Engineer: The target is a HalOD1 output domain-containing protein from an unclassified Halobaculum, and the sequence may be one domain of it. The binder is a nanobody, numbered sequentially along the chain shown.
Target: MSQDATVVRTAGDDACRAVIDAVAAARGVRPIDLDTPLYEAVDPDALRALFPADGRPSATTVEFAWTDCLVTVADGGRVTVTRTGSR
Starting binder: QVQLQESGGGLVQAGGSLRLSCAASGRTSIIKVMGWFRQAPGKEREFVATVFLKPGLKVYADFVKGRFTLSRDNAKNMVYLQMNSLKPEDTAVYYCGAKRSRRNFLRAGGYDYWGQGTQVTVSS

Predicted starting complex, target first:
């Protein structure tokens, strides 16, 4: 099984939606099939505040684990998800 | 009251590494966020990195560029900053800060408690 499943999304108008979609894609499931809610991994209000919908440049990088994925948000809302392999 | 104590600062050559530690004591159950700021002479205190203690979200300033890594030991109320590939521009007093709320965590004025700071000096 590949450990290199990396998905990239641009946050667009909702950083939380972009994270959810990227993690679902990395895991090969629909977003509604994710069984761990985002708020258990990250404060959604903080994420939206750091990466607002208007696409303004962000001076920060955010990193957190959710499910078996490492999620990084940088570059004004660029979401990178790497699945951490077979565990 | 919460007390914060930094340690691990020192003098290092450019390209070197240091590991900073911050120990929190007192009423630590009220702390939601802990992090690091730095202050070079004549400058204001600058955000470096912070962690939300639950659920563990880490936020880094862009100038870090992967050179610094936050970690923590929840059982000991410790936060660490591993600093690699240090540059002379990283020379500053590094302060550990803590706050009771998740709001305004990128600005020094939003933090409720501070340590006394630890000096980091990077020579060329």
What does the binding site look like?

Analyst: It is a mostly greasy surface with acids around it. Target helix residues Ala46, Ala49 and Leu50 sit near loop residues Val42 and Asp43, and strand residues Thr60 to Phe64 complete the patch. The acids are the target's Glu40, Asp43, Glu63 and Asp75.

Engineer: How does the starting binder engage it?

Analyst: Mainly through CDR2. Binder Phe52, Pro55, Leu57 and Val59 cover nonpolar target residues, while the backbones of binder Lys58, Tyr60 and Asp62 hydrogen-bond to target Glu63, Thr61 and Ala59. From CDR3, binder Phe105 and Leu106 rest against target Leu50. All of this, structures and outcomes alike, comes from calculation and not from experiment, so whether any design really binds is unknown.

Engineer: What would you expect if L57T in CDR2, with R102F and L106F in CDR3, were applied to the starting design?

Analyst: Expect weaker binding, by a plain margin in the predictions; the starting design stays the parent. Binder Leu57 covers target Val42, Val62 and Phe64, and binder Leu106 covers target Leu50 and Thr60. The model does not place the new side chains reliably, so their contacts can't be read. Threonine's smaller, more polar side chain may suit the greasy patch less, but the three mutations can't be separated.

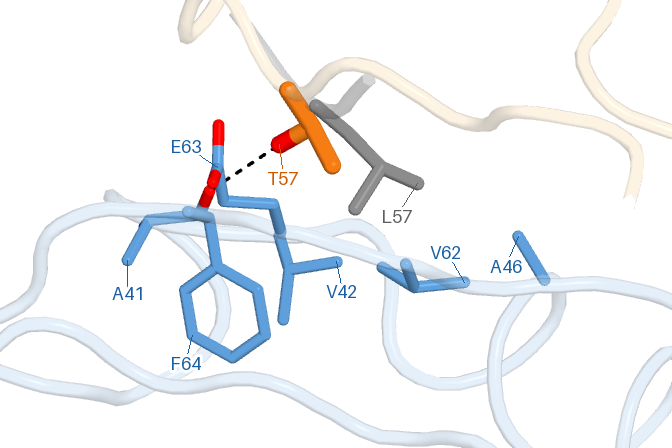
Close-up of L57T, with the old side chain gray, the new one orange and target residues Ala41, Val42, Ala46, Val62, Glu63 and Phe64 blue. Here and below, any dashes link polar atoms that lie close in one sampled model; the description keeps to bonds found in a majority of the models.

Engineer: Would the variant with K32R in CDR1, L57M in CDR2 and N104P in CDR3 be a stronger or a weaker candidate?

Analyst: Stronger, and by a large predicted margin; it becomes the new parent. Met57 keeps the binder's contacts with target Val42 and Val62 but gives up Phe64. Binder residues 32 and 104 have no lasting target contact before or after. Binder Asp62 gains a hydrogen bond to target Thr61. Methionine is still large and nonpolar, which probably suits this patch, but the contacts don't show which mutation brings the gain.

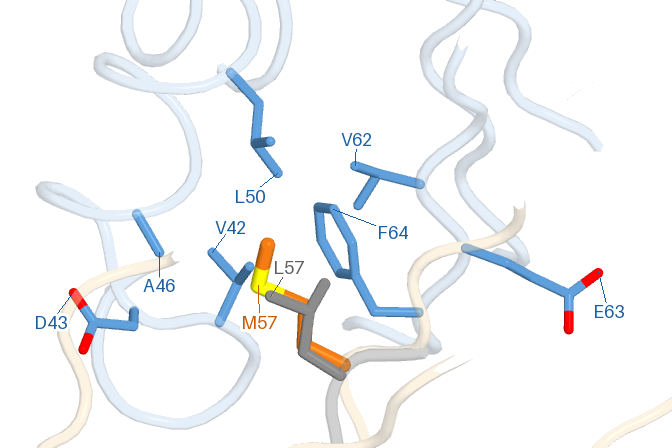
Close-up of L57M, with target residues Val42, Asp43, Ala46, Leu50, Val62, Glu63 and Phe64.

Engineer: Is the CDR2 pair K54R and V59P deleterious to binding?

Analyst: Yes, strongly deleterious by prediction, so the parent is kept. Binder Val59 sits against target Leu50, Thr60 and Val62; Pro59 only grazes Thr60, Thr61 and Val62. Binder Leu106 also loses its packing with target Thr60. Residue 54 makes no lasting contact as lysine or arginine. The thinner nonpolar contact at 59 is a likely contributor, though the pair was tested together.

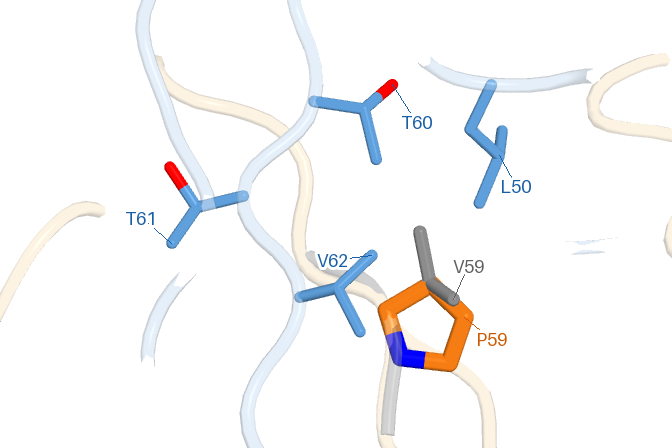
Close-up of V59P, with target residues Leu50, Thr60, Thr61 and Val62.

Engineer: What would you expect from M57D in CDR2 with R102Y in CDR3?

Analyst: Expect much weaker binding, according to the predictions; the parent is unchanged. Binder Met57 covers target Val42 and Val62, and binder Arg102 lightly meets target Asp43. Neither replacement is placed reliably. A charged aspartate is probably a poor match for a nonpolar patch, and R102Y also removes a positive charge near an acid, so the blame can't be divided.

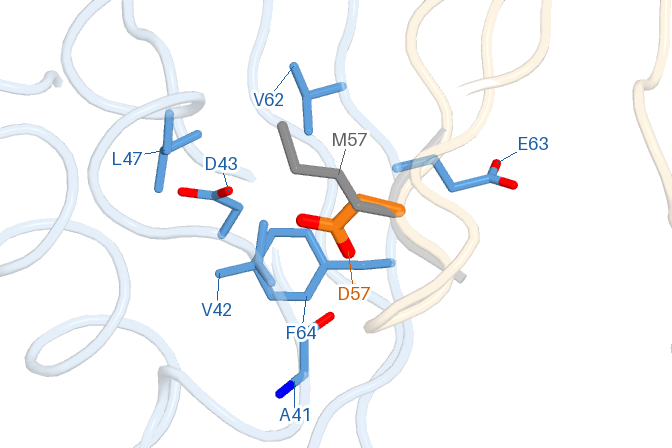
Close-up of M57D, the variant laid onto the earlier design's pose, with target residues Ala41, Val42, Asp43, Leu47, Val62, Glu63 and Phe64.

Engineer: Would F52L and V59I in CDR2, plus P104T in CDR3, make a stronger or a weaker design?

Analyst: Neither; it is predicted to be about equivalent, and the parent stays. Ile59 keeps the binder's contacts with target Leu50, Thr60 and Val62, as its similar size and greasiness would suggest. Leu52 touches target Asp43 and Ala46 more lightly than Phe52 does, while binder Met57 gains contact with target Leu47. Residue 104 has no lasting contact either way.

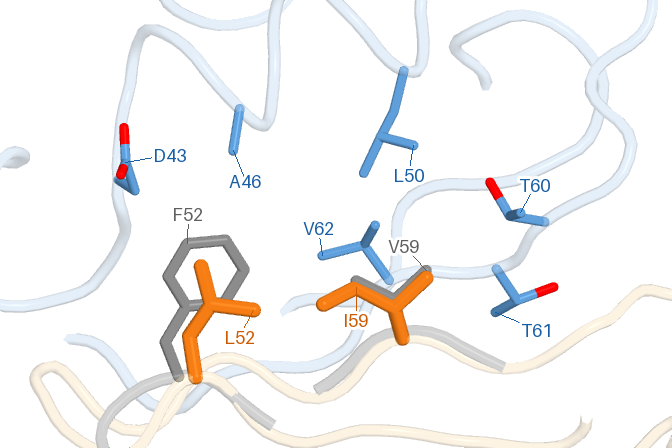
Close-up of V59I and F52L, with target residues Asp43, Ala46, Leu50, Thr60, Thr61 and Val62.

Engineer: Is the CDR2 set F52S, G56A and K58L deleterious?

Analyst: Yes, plainly so in the predictions; the parent holds. Binder Phe52 leans on target Asp43 and Ala46, and Ser52 loses both. Residue 56 shifts from a light touch on target Glu63 to light touches on Ala41 and Phe64. The backbone hydrogen bond from residue 58 to target Glu63 survives. Losing the large aromatic at 52 may matter, but K58L also removes a positive charge near Glu63.

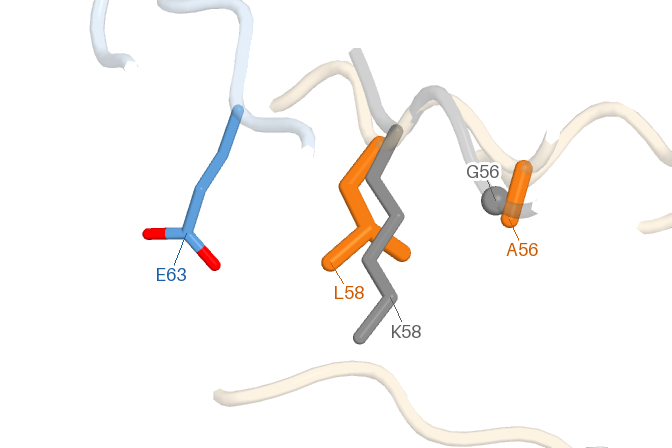
Close-up of K58L and G56A, with target residue Glu63.

Engineer: What would you expect if F52I, M57L and K58R, all in CDR2, were applied?

Analyst: Expect much weaker binding, by prediction, so the parent is retained. That is surprising from the contacts. Arg58 keeps the binder's backbone hydrogen bond to target Glu63 and adds a salt bridge, Leu57 regains target Phe64 alongside Val42 and Val62, and binder Tyr60 also packs against Glu63. Only Ile52 has less, a light touch on target Ala46. The contacts don't explain so large a drop.

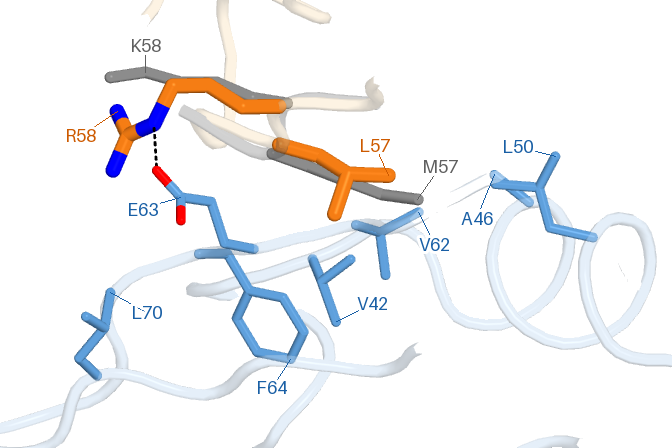
Close-up of M57L and K58R, with target residues Val42, Ala46, Leu50, Val62, Glu63, Phe64 and Leu70.

Engineer: Would F52W and K54L in CDR2, with P104L in CDR3, be a stronger or a weaker candidate?

Analyst: Much weaker, the predictions suggest; the parent stands. Leu104 gains packing against target Ala46 and Leu50, where Pro104 had no lasting contact. Against that, Trp52 loses binder Phe52's contacts with target Asp43 and Ala46, and binder Asp62 loses its hydrogen bond to target Thr61. Tryptophan's greater bulk may fit poorly at 52, though the three mutations aren't separated.

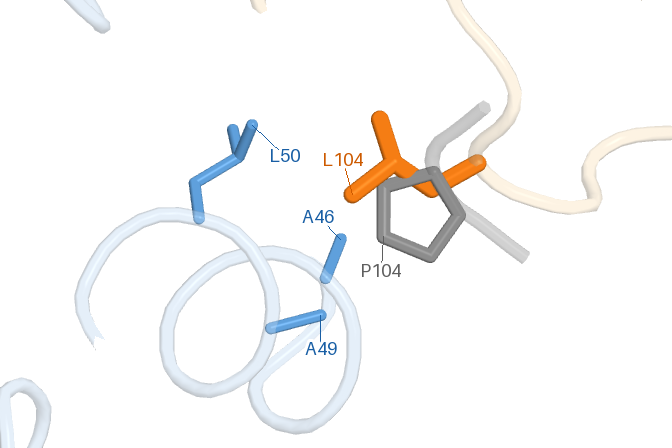
Close-up of P104L, with target residues Ala46, Ala49 and Leu50.

Engineer: Is P55V with V59S, both in CDR2, deleterious?

Analyst: Yes, strongly deleterious by prediction, and the parent remains. Val55 actually contacts target Ala41 and Val42 more firmly than Pro55, which only skims Glu40 and Ala41. Ser59 is the thinner side: it merely grazes target Leu50, Thr60, Thr61 and Val62. Binder Asp62 loses packing on Thr60, while binder Tyr60 gains it on Glu63. A small polar serine probably fills the greasy spot at 59 poorly.

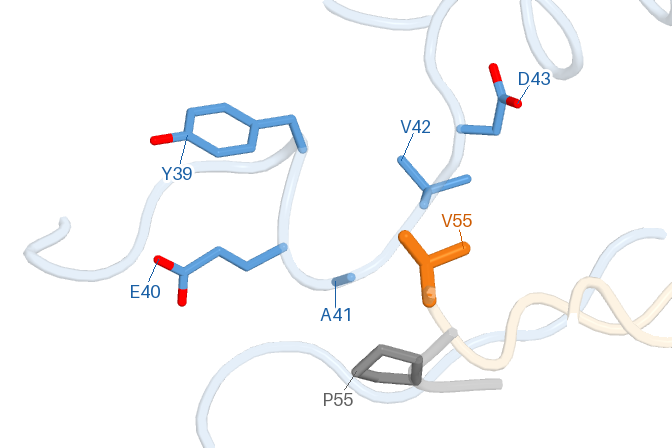
Close-up of P55V, with target residues Tyr39, Glu40, Ala41, Val42 and Asp43.

Engineer: What would you expect from V33I in CDR1, M57L in CDR2 and R102K in CDR3?

Analyst: Expect much weaker binding in the predictions; the parent is unchanged. Yet the contacts look no poorer. Leu57 covers target Val42 and Val62 and adds Phe64, Lys102 meets target Asp43 as lightly as Arg102 does, and residue 33 has no lasting contact in either form. The cause can't be read from the contacts or pinned on one mutation.

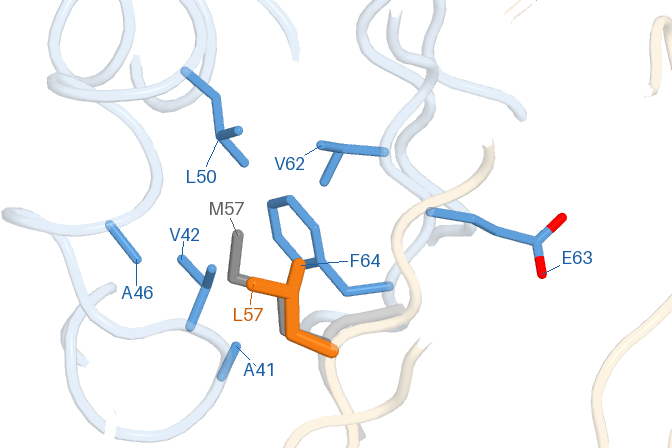
Close-up of M57L, with target residues Ala41, Val42, Ala46, Leu50, Val62, Glu63 and Phe64.

Engineer: Would the CDR3 pair R102Y and P104L give a stronger or a weaker design?

Analyst: Weaker, by a plain predicted margin, so the parent is kept. Tyr102 loses even the light touch that binder Arg102 has on target Asp43. Leu104 makes no lasting contact, just like Pro104, and binder Tyr60 gains packing on target Glu63. Removing a positive charge near Asp43 is a plausible cost, but P104L may share it.

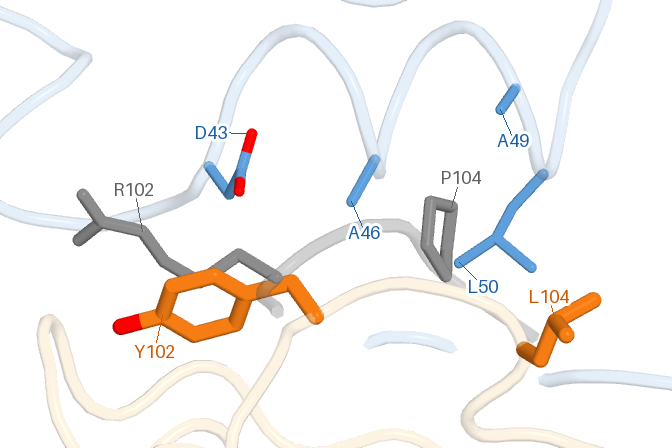
Close-up of R102Y and P104L, with target residues Asp43, Ala46, Ala49 and Leu50.

Engineer: Is G56E in CDR2 with F105D in CDR3 deleterious?

Analyst: No; it is predicted to be advantageous, by a plain margin, and this design becomes the new parent. The contacts don't account for it. Glu56 only brushes target Ala41 and Phe64, where Gly56 brushed Glu63, and residue 105 has no lasting contact before or after. Binder Val59 even loses target Leu50, and binder Leu106 loses Thr60. The pair shares the credit.

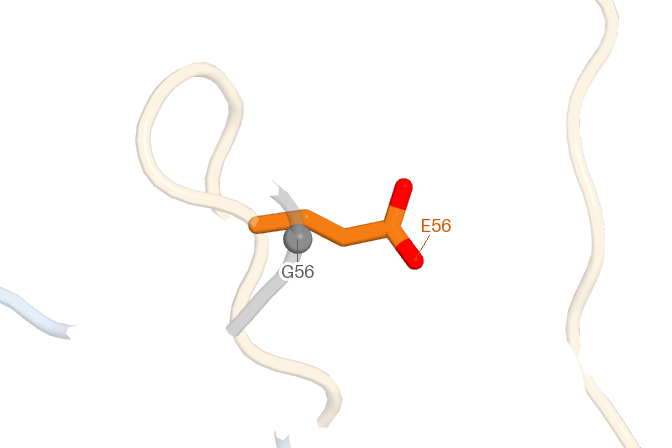
Close-up of G56E; no target residue is close enough to be drawn.

Engineer: What would you expect if M34V in CDR1, with S101T and R107A in CDR3, were applied to this parent?

Analyst: Expect roughly unchanged binding, by prediction; the parent stays. None of the three positions has a lasting target contact in either form, which fits the small effect. The one shift is that binder Asp62 no longer sits close to target Asp75, a like charge, and this brings no clear gain.

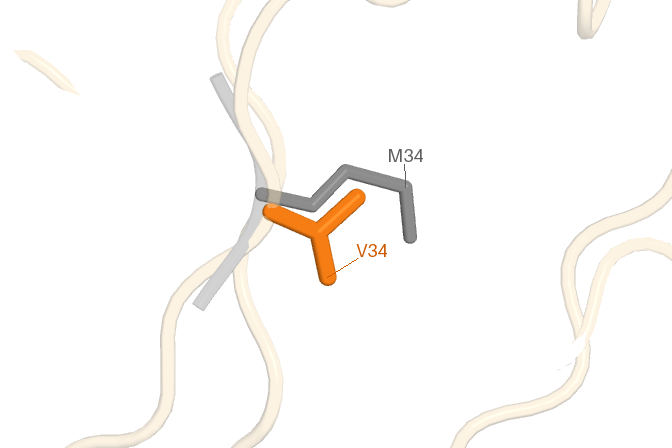
Close-up of M34V; no target residue is close enough to be drawn.

Engineer: Would P55E with E56Y, both in CDR2, be a stronger or a weaker candidate?

Analyst: Much weaker, the predictions indicate, and the parent is retained. In this parent, binder Pro55 packs against target Ala41 and Val42. Glu55 keeps only Val42 and brings its negative charge close to target Asp43, a likely repulsion. Tyr56 loses the light touches Glu56 has on Ala41 and Phe64, so the drop may not belong to residue 55 alone.

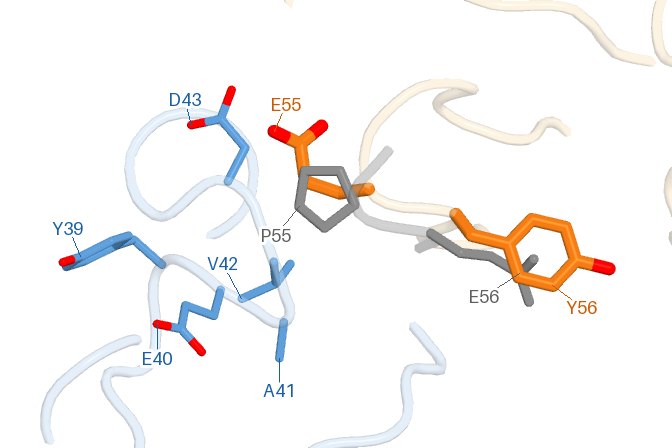
Close-up of P55E and E56Y, with target residues Tyr39, Glu40, Ala41, Val42 and Asp43.

Engineer: Is S101T with G110A, both in CDR3, deleterious?

Analyst: No, it is predicted to be neutral; the parent is unchanged. Neither position has a lasting target contact before or after, and both mutations add little bulk, so a small effect is unsurprising.

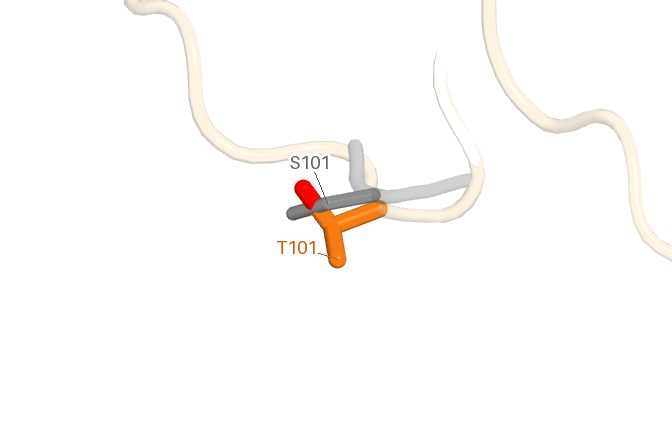
Close-up of S101T; no target residue is close enough to be drawn.

Engineer: What would you expect from K54N in CDR2 combined with S101T in CDR3?

Analyst: Expect about the same binding, by prediction, with the parent kept. Both binder residues lack lasting target contacts in either form. Swapping lysine for asparagine removes a positive charge, but apparently not one this interface depends on.

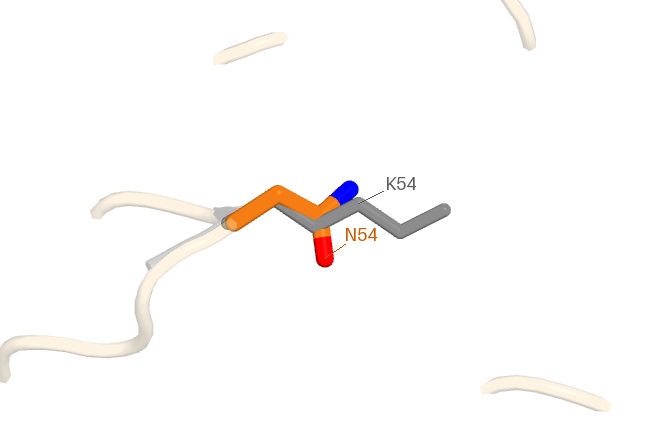
Close-up of K54N; no target residue is close enough to be drawn.

Engineer: Would E56G with M57L, both in CDR2, be a stronger or a weaker design?

Analyst: Much weaker, by prediction, so the parent holds. Again the contacts point the other way: Leu57 adds target Phe64 to Val42 and Val62, binder Val59 regains Leu50, and binder Leu106 regains Thr60. Gly56 lightly touches target Glu63 instead of Ala41 and Phe64. More packing does not bring a better prediction here, and the contacts don't say why.

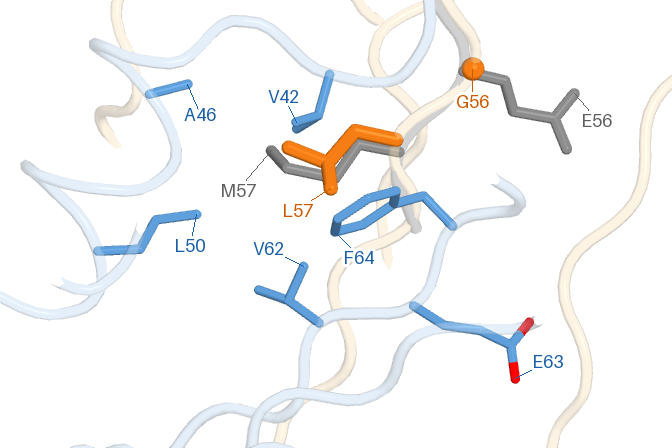
Close-up of M57L and E56G, with target residues Val42, Ala46, Leu50, Val62, Glu63 and Phe64.

Engineer: Is K58Y in CDR2, with P104F and L106V in CDR3, deleterious?

Analyst: Yes, strongly so in the predictions; the parent remains. Binder Pro104 now packs against target Ala46, Ala49 and Leu50, and Phe104 keeps only Leu50. Val106 swaps binder Leu106's packing on Leu50 for a light touch on Thr60. Tyr58 preserves the backbone hydrogen bond to target Glu63, and binder Val59 gains Leu50. Valine's shorter side chain may reach less well at 106, but three mutations share the result.

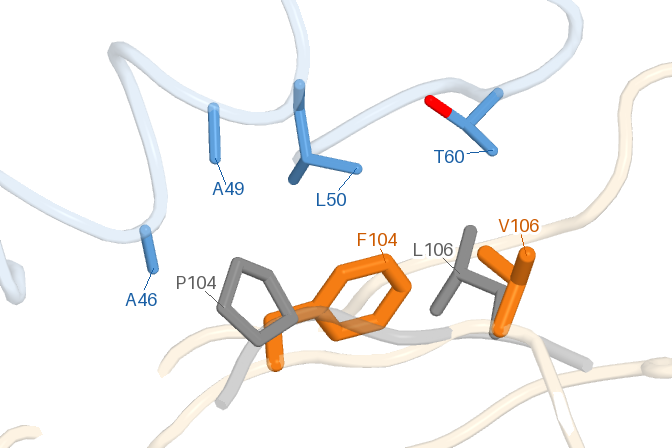
Close-up of P104F and L106V, with target residues Ala46, Ala49, Leu50 and Thr60.

Engineer: What would you expect if L53G and M57N in CDR2, with P104G in CDR3, were applied?

Analyst: Expect much weaker binding, the predictions say, and the parent is kept. Binder Met57 covers target Val42 and Val62, and binder Pro104 covers Ala46, Ala49 and Leu50; Leu53 has no lasting contact. The new residues are not placed reliably. Polar asparagine and side-chain-free glycine probably offer this greasy surface less, though their shares are unknown.

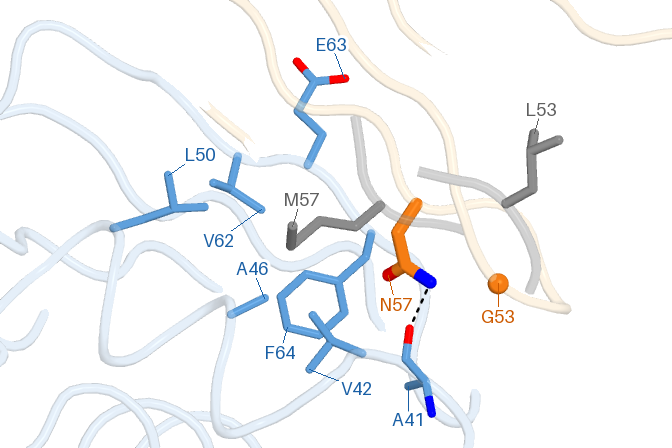
Close-up of M57N and L53G, with target residues Ala41, Val42, Ala46, Leu50, Val62, Glu63 and Phe64.

Engineer: Which design is the overall best?

Analyst: The parent carrying K32R, L57M, N104P, G56E and F105D, predicted to be far better than the starting design.
Final binder: QVQLQESGGGLVQAGGSLRLSCAASGRTSIIRVMGWFRQAPGKEREFVATVFLKPEMKVYADFVKGRFTLSRDNAKNMVYLQMNSLKPEDTAVYYCGAKRSRRPDLRAGGYDYWGQGTQVTVSS

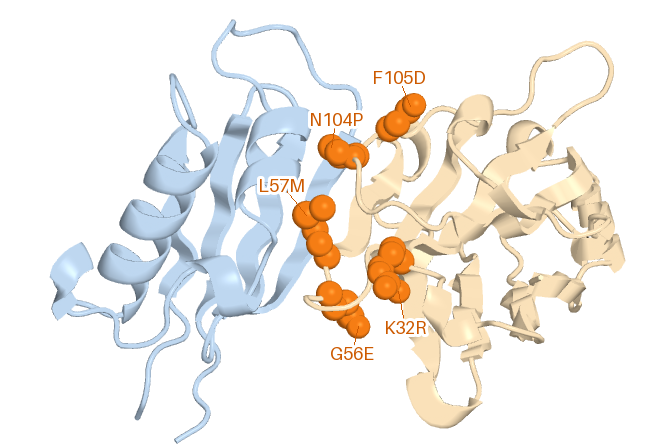
The whole final complex, target pale blue and binder pale orange, with the side chains that differ from the start as orange spheres.

Engineer: What does this target want from a binder?

Analyst: The predictions favor a nonpolar CDR2 face of particular shape. At binder 57, methionine over target Val42 and Val62 does best; designs with threonine, aspartate, asparagine or leucine there all rank lower, always alongside other mutations. At 59, valine or isoleucine suits target Thr60 and Val62, while proline and serine appear only in much weaker designs. At 55, proline is the safe choice, and glutamate risks repulsion from target Asp43.

In CDR3, the predictions favor Leu106 against target Leu50 and Pro104 against Ala46, Ala49 and Leu50. Threonine at 104 was tolerated in an earlier parent. Arg102 forms a salt bridge with target Asp43 in the final model, and no replacement there helps, although even lysine came with other mutations.

Engineer: What about the rest?

Analyst: Keep the backbone hydrogen bonds from binder Lys58, Tyr60 and Asp62 to target Glu63, Thr61 and Ala59. The one at 58 survives every substitution tried, yet all those designs rank lower, so keeping it isn't sufficient. Phe52 is best left as it is or made leucine. Glu56 and Asp105 are favored as a pair, for reasons the contacts don't reveal. Changes away from the interface, such as S101T, G110A and K54N, look neutral. Above all, avoid polar or charged side chains facing the greasy patch, and don't assume that an added contact or salt bridge means a better design.